The surface that this nanobody covered lay on a PilZ domain-containing protein from Thiotrichaceae. It joined an acidic loop bearing a phenylalanine to the end of the C-terminal helix and a stretch nearer the N-terminus, placing nonpolar side chains beside negative charges.

Target sequence: MENEYPPRPPRKELLFYLNILDEKTHEPLGHLVNLSNEGMMIIITDKLSAFQKGQVKNVSLQLPDFDEFTKKFINLQVEIRWMKPDINPTLYRIGCYFVEINSDDLPIIKQVQDVLGF

Starting nanobody: QVQLVESGGGLVQAGGSLRLSCAASGSTFGILLTGWYRQAPGKQRELVATISPRDKTLYADSVKGRFTISRDNAKNTVYLQMNSLKPEDTAVYYCRHAMLAGSGKIEYWGQGTQVTVSS

Backbone model:
Amino acid sequence: MENEYPPRPPRKELLFYLNILDEKTHEPLGHLVNLSNEGMMIIITDKLSAFQKGQVKNVSLQLPDFDEFTKKFINLQVEIRWMKPDINPTLYRIGCYFVEINSDDLPIIKQVQDVLGF
Amino acid sequence: QVQLVESGGGLVQAGGSLRLSCAASGSTFGILLTGWYRQAPGKQRELVATISPRDKTLYADSVKGRFTISRDNAKNTVYLQMNSLKPEDTAVYYCRHAMLAGSGKIEYWGQGTQVTVSS
Repeated sequence: MENEYPPRPPRKELLFYLNILDEKTHEPLGHLVNLSNEGMMIIITDKLSAFQKGQVKNVSLQLPDFDEFTKKFINLQVEIRWMKPDINPTLYRIGCYFVEINSDDLPIIKQVQDVLGF
Repeated sequence: QVQLVESGGGLVQAGGSLRLSCAASGSTFGILLTGWYRQAPGKQRELVATISPRDKTLYADSVKGRFTISRDNAKNTVYLQMNSLKPEDTAVYYCRHAMLAGSGKIEYWGQGTQVTVSS
């Protein structure tokens, strides 16, 4: 069944603003679209060649700019597990697992999940 | 645009209770965090309690066990139940709603409600 009519505006566009950055260069890589205790999904518009299955990357996750968050970013080491097109064909989704999480950062990841509804 | 109106403040004796309400009018679409702040004369505004979209709560250490934040989504209202009030709880209490927008945030604040706790 393909009856997804009418399409509603994606709620994720309103939440689609936490940046994922290269940890070293701080260059934007993409945006967070899902988060769990074990990994994350990001969306990118270009630079698909910067991602390769099995690659380990050091990235920074932007945190919401609320008083409840005392840091602006947390640093994560992730392994790229899969890459696939989004339903919008100009976008790609990248699935990552965390290689290691600092013990101080796990509560922050849980807090982001609670605030953003992941 | 959201407008917030606090109510429920007043004068109360130490050991007493008050319930503050924060009624939101306008669209609350996209609001992620709702909280209560307070500001005593000559002091900086401080976070008292927050509630997340999944009803996870956070309290300042000075109010844990005495204050409870809750939400009634049908009424677009957030409450702060304040029990075992102390003179040091005297302040103007502000409600804040926050959402993410582009590269930053949008915050909506009420005008505040005075709570005075007499010894």

Every structure and effect described here was computed, and none was confirmed by experiment. Numbering runs sequentially along each chain, without an antibody numbering scheme. Substituted residues always belong to the binder, and the residues they touch belong to the target.

Round 1 tested Pro53Ser in CDR2, where the proline packed against the target's Val115. The substitution was predicted to impair binding, and the starting design remained the running best. The variant had no reliable pose. In this background, the ring's nonpolar contact or its restraint on the loop may have been useful.

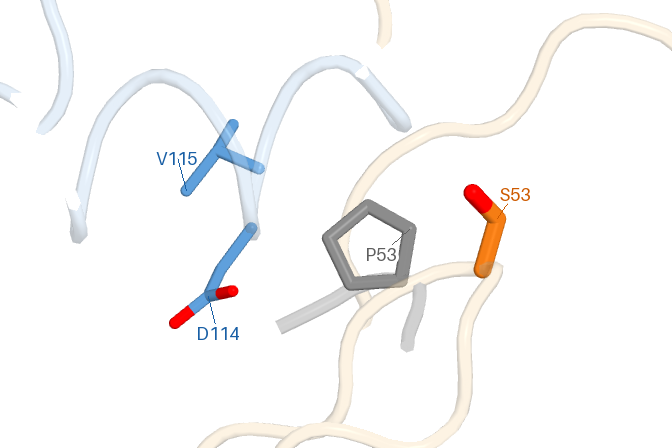
Pro53Ser near target Asp114 and Val115, with the old side chain gray, the new one orange and target residues blue. Only one of the repeated predictions is pictured each time, with dashes for its possible hydrogen bonds; only those that persist from model to model count as bonds in the text.

Round 2 made Ser103Pro, at a CDR3 position with no consistent target contact. Predicted affinity increased, and the variant became the running best. Pro103 packed against the target's Tyr17, while binder Gly102 formed backbone-to-backbone hydrogen bonds with target Leu15 and Tyr17. Binder Leu100 exchanged its contact with Tyr17 for one with Phe16. Proline restricts backbone rotation, so it may have shaped the loop for this pairing.

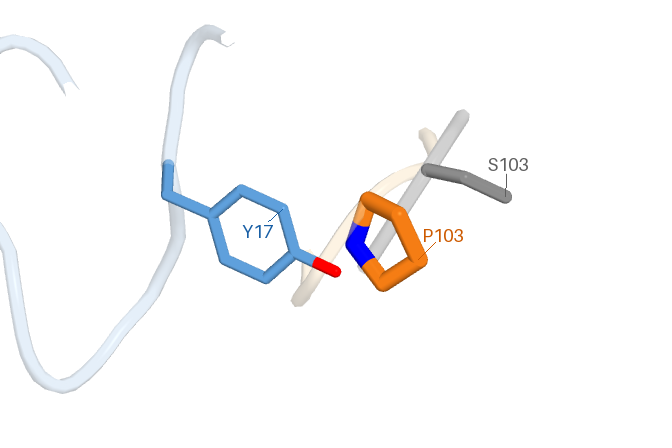
Ser103Pro beside target Tyr17.

In round 3, Leu32Ile changed a CDR1 residue that rested on the target's Phe66, Val115 and Leu116. The modelled interaction became much weaker, with no dependable placement of the binder. Isoleucine is as nonpolar as leucine but branches closer to the backbone, a shape that perhaps fitted poorly with the surrounding loops as they then stood.

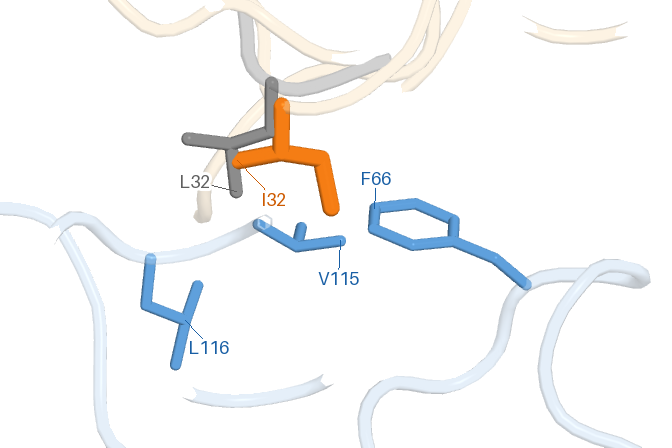
Leu32Ile overlaid on the earlier pose, with target Phe66, Val115 and Leu116.

Round 4 tried Thr28Ile, at a CDR1 position that lacked any lasting contact with the target. This variant was expected to be a far weaker binder. Its pose was uncertain, and the contacts offered no explanation for the loss.

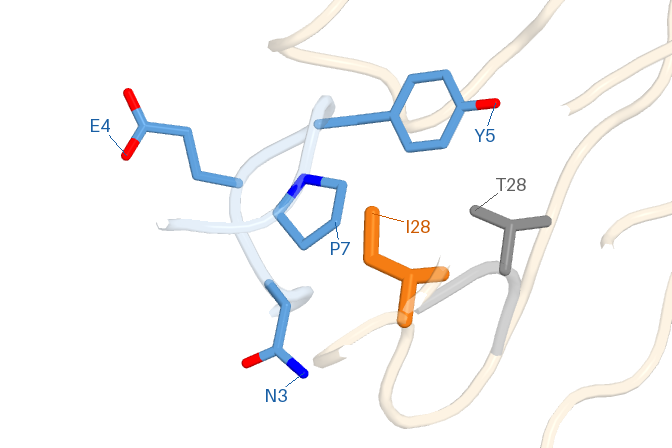
Thr28Ile with target Asn3, Glu4, Tyr5 and Pro7.

Round 5 combined Phe29Trp + Leu32Met + Leu33His + Lys105Tyr. In CDR1, Phe29 grazed target Pro10 and Leu15, Leu32 lay on Phe66, Val115 and Leu116, and Leu33 on Phe66, Glu68 and Val115. Lys105 in CDR3 touched Phe66 and held Asp65 through a salt bridge and a hydrogen bond to its backbone. Predicted affinity decreased sharply, and no convincing complex emerged. Losing the positive charge and reshaping the nonpolar contacts could both have contributed.

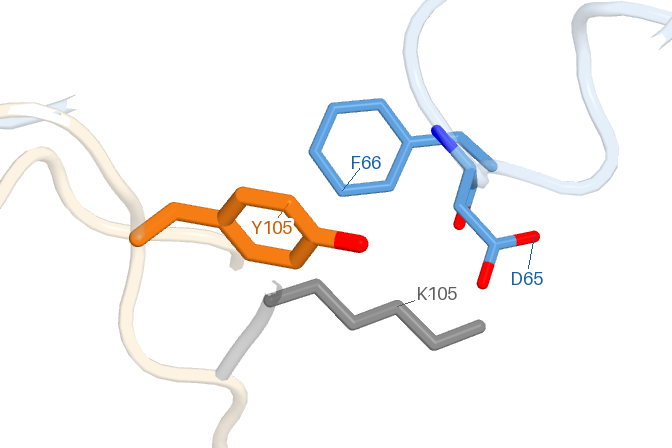
Lys105Tyr overlaid on the earlier pose, with target Asp65 and Phe66.

Round 6 introduced Leu100Trp in CDR3, where leucine packed against the target's Phe16, Pro64 and Phe66. This was predicted to impair binding severely and left the pose unresolved. The large, rigid indole probably needed more room than the site offered.

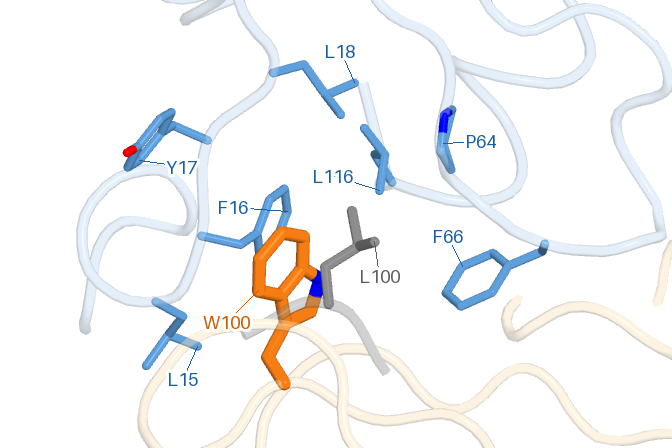
Leu100Trp overlaid on the earlier pose, among target residues including Phe16, Pro64 and Phe66.

Round 7 made Ser52Asn in CDR2, replacing a hydroxyl that hydrogen-bonded to the target's Asp114. The modelled interaction weakened greatly, and the binder could not be placed reliably. Asparagine can also donate hydrogen bonds, but its longer side chain may not have suited the spacing.

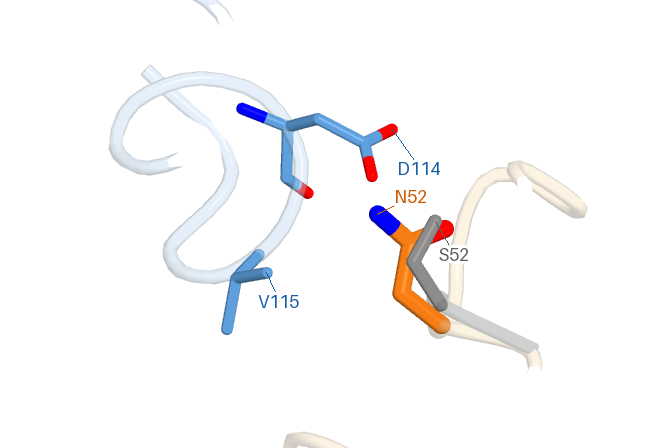
Ser52Asn overlaid on the earlier pose, with target Asp114 and Val115.

Round 8 brought Thr50Ile + Ser52Tyr + Ala98Leu + Leu100Val. Thr50 and Ser52 in CDR2 hydrogen-bonded to target Glu68 and Asp114 respectively, while Ala98 and Leu100 in CDR3 both touched Phe66, the leucine also reaching Phe16 and Pro64. A much weaker binder was expected, and no trustworthy pose was found. Lost hydrogen bonds or crowding near Phe66 were plausible causes, though no single substitution could be blamed.

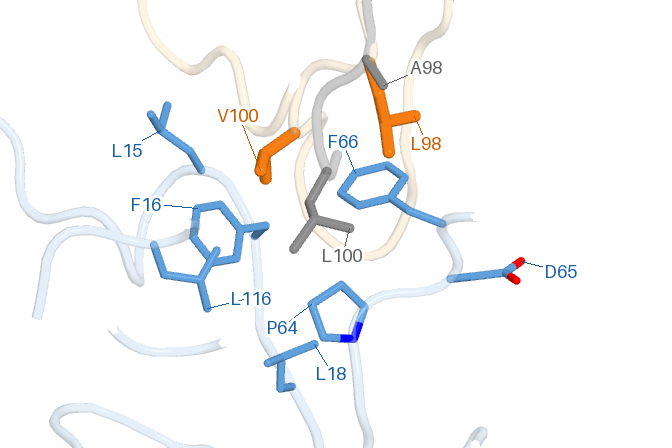
Ala98Leu and Leu100Val overlaid on the earlier pose, near target Phe16, Pro64 and Phe66.

In round 9, Leu33Ala shortened the side chain that contacted the target's Phe66, Glu68 and Val115. Predicted affinity decreased steeply, with no settled binding geometry. A methyl group probably could not span the space between the acidic loop and the C-terminal helix.

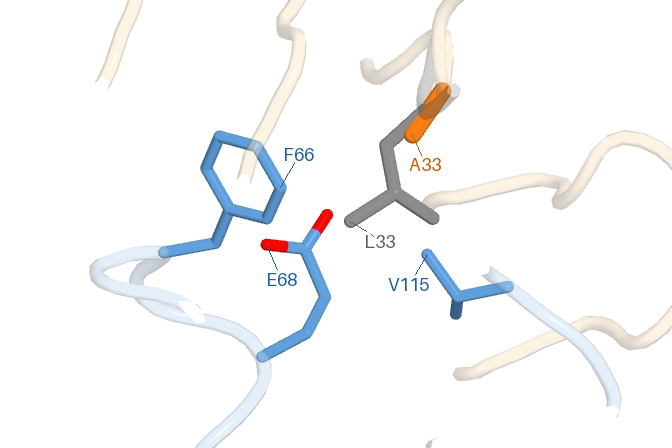
Leu33Ala overlaid on the earlier pose, with target Phe66, Glu68 and Val115.

Round 10 combined Thr34Gln + Ser52Thr + Pro53Ser + Met99Arg. Thr34 had no regular partner, Ser52 hydrogen-bonded to target Asp114, Pro53 lay against Val115, and Met99 only brushed Phe66. The set was predicted to improve binding and became the running best, retaining Pro103.

Thr52 now packed on Asp114 and Val115, and Ser53 hydrogen-bonded to the backbone of Val115. Gln34 and Arg99 remained as peripheral as their predecessors, and binder Lys105 lost its salt bridge to Asp65. A better CDR2 fit against the helix end was one possible explanation, but no substitution was isolated. Pro53Ser, unfavorable alone in round 1, was at least tolerated in this company.

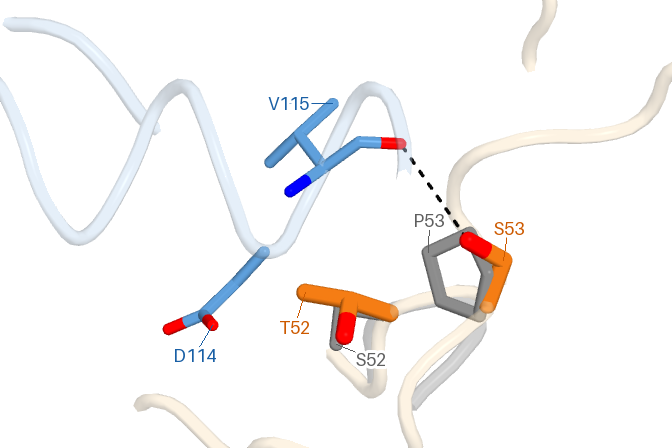
Ser52Thr and Pro53Ser beside target Asp114 and Val115.

Round 11 tested Phe29Val + Thr50Val + Ala98Lys + Arg99Tyr. Phe29 had no stable contact by then, Thr50 hydrogen-bonded to target Glu68, Ala98 packed on Phe66, and Arg99 skimmed that ring. The modelled interaction grew far weaker and the pose became unreliable. Valine lacks threonine's hydroxyl, and lysine brings length and charge to a small nonpolar contact, so either might have contributed.

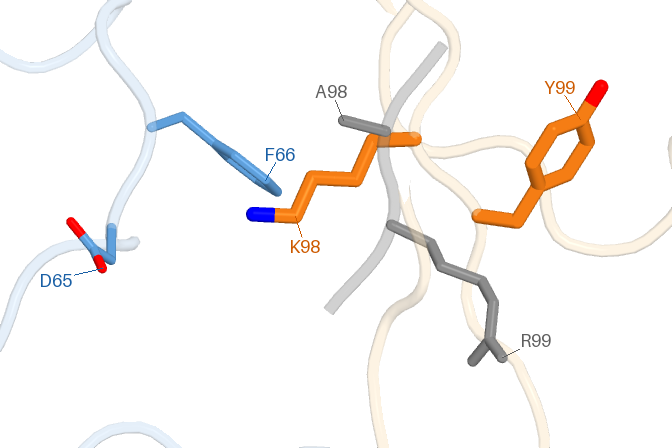
Ala98Lys and Arg99Tyr overlaid on the earlier pose, with target Asp65 and Phe66.

Round 12 made Thr52Asp, where threonine rested against the target's Asp114 and Val115. The result was expected to be a much weaker binder and had no well-defined pose. Repulsion between the new carboxylate and Asp114 was a likely reason.

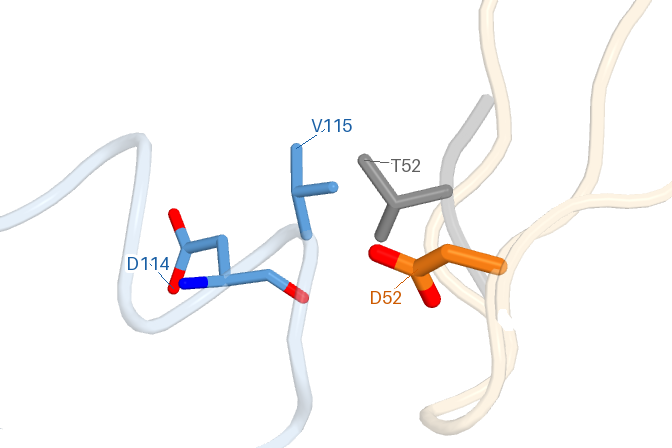
Thr52Asp near target Asp114 and Val115.

Round 13 tried Leu33Met at the contact with target Phe66, Glu68 and Val115. Predicted affinity decreased greatly. Methionine touched the same residues, so the contacts alone did not explain the result. Its unbranched, flexible chain may have filled the space less snugly than leucine.

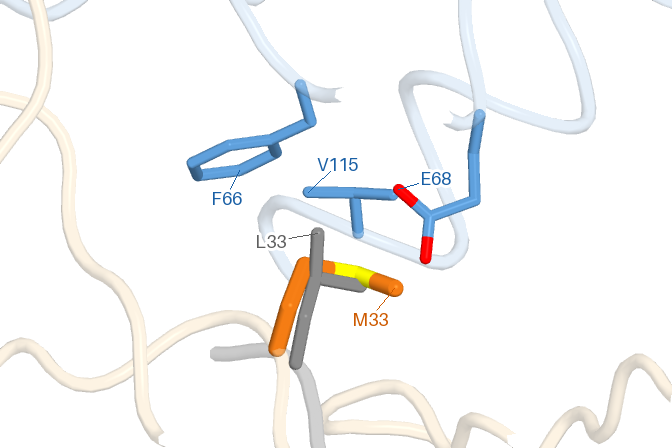
Leu33Met with target Phe66, Glu68 and Val115.

Round 14 returned to Leu32Ile, with the leucine now touching target Val115 and Leu116. The modelled interaction became stronger, and this variant took over as the running best. The pose shifted, and Ile32 packed on Phe66. Binder Leu47, in the framework, gained contact with Asp67, while Leu100 left Pro64 and Lys105 stopped packing on Asp65. The same substitution had fared very poorly in round 3, suggesting that the round 10 changes had altered which shape fitted here.

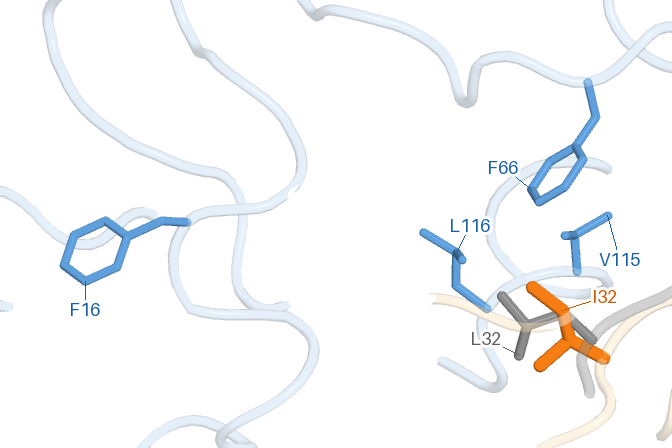
Leu32Ile with target Phe16, Phe66, Val115 and Leu116.

Round 15 examined Thr50Ile alone, replacing a residue that both packed on and hydrogen-bonded to the target's Glu68. It was predicted to impair binding heavily, and no credible pose remained. A nonpolar group beside the carboxylate probably deprived it of a hydrogen-bond partner, consistent with rounds 8 and 11, which also removed this hydroxyl.

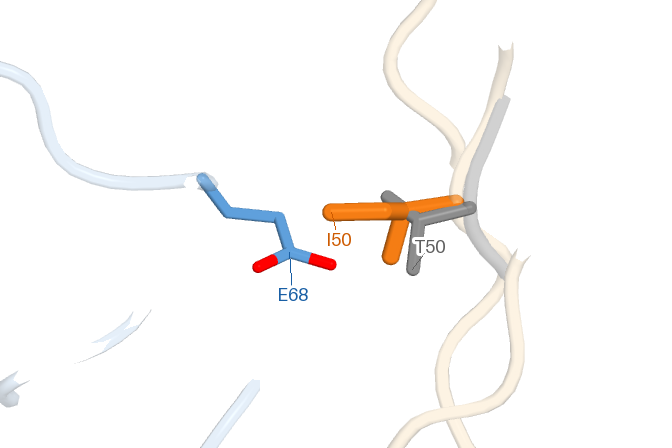
Thr50Ile overlaid on the earlier pose, with target Glu68.

Round 16 combined Ile32His + Leu33Val + Thr52Ile + Leu100Pro. Ile32, Leu33 and Leu100 all touched target Phe66, with Leu33 also reaching Glu68 and Val115, and Leu100 reaching Tyr17. Thr52 lay on Asp114. The variant was expected to be a far weaker binder.

In a shifted pose, His32 moved to Val115 and Gly117, and Val33 lost Glu68. Ile52 added Glu68, Gln111 and Val115, Pro100 added Val115 and Leu116, and binder Leu58 packed on Glu68. Binder Arg54, however, lost its packing and backbone hydrogen bond with Gly117. The added contacts apparently did not compensate for those disrupted.

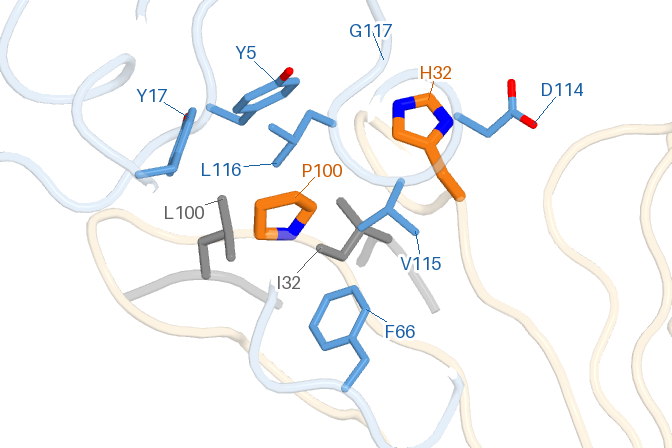
Ile32His and Leu100Pro among target residues including Tyr17, Phe66, Val115 and Gly117.

Round 17 made Leu58Ser, at a CDR2 position in only glancing contact with target Glu68 and Gln111. Predicted affinity decreased. Serine kept no consistent contact, suggesting that even leucine's light cover at the edge of the interface had some value.

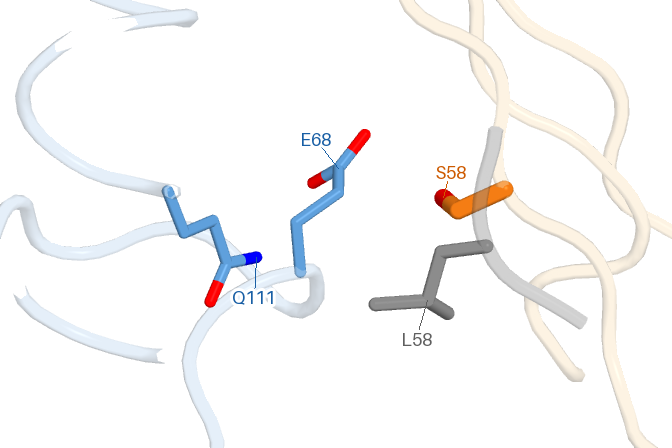
Leu58Ser near target Glu68 and Gln111.

The best design overall came from round 14 and carried Leu32Ile + Thr34Gln + Ser52Thr + Pro53Ser + Met99Arg + Ser103Pro. It was expected to be a much stronger binder than the starting nanobody, although its modelled interface was only moderately certain.

Final nanobody: QVQLVESGGGLVQAGGSLRLSCAASGSTFGIILQGWYRQAPGKQRELVATITSRDKTLYADSVKGRFTISRDNAKNTVYLQMNSLKPEDTAVYYCRHARLAGPGKIEYWGQGTQVTVSS

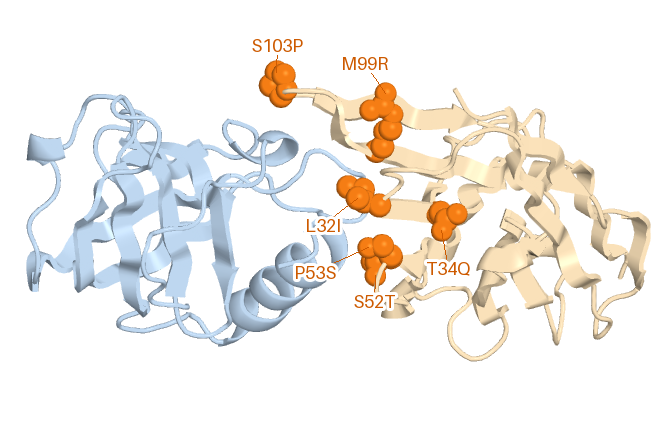
The final complex, with the target pale blue, the binder pale orange and side chains differing from the start as orange spheres.

The predictions favored a binder that surrounded the target's Phe66 with modestly sized nonpolar side chains: Ile32, Leu33, Ala98 and Leu100. Leu33 also reached target Val115, and Leu100 reached Tyr17. The target's acidic loop was met by hydrogen-bond donors and positive charges, with binder Lys105 at Asp65, Tyr37 at Asp67, and Thr50 and Arg96 at Glu68. At the C-terminus, binder Thr52 and Lys56 lay against Asp114, and Arg54 hydrogen-bonded to the backbone of Gly117 and Phe118. Several of these residues, including Tyr37, Arg54 and Arg96, were never varied, so their roles rested on modelled contacts alone.

Within the binder, the predictions also favored proline at 103, a small hydroxyl-bearing residue at 52, and keeping Thr28 and Leu58. They argued against shortening or unbranching Leu33, removing the hydroxyl at 50, placing an acid at 52, or putting tryptophan at 100. Preferences at 32 and 53 appeared to depend on the rest of the sequence, so those positions were best judged together with their neighbors.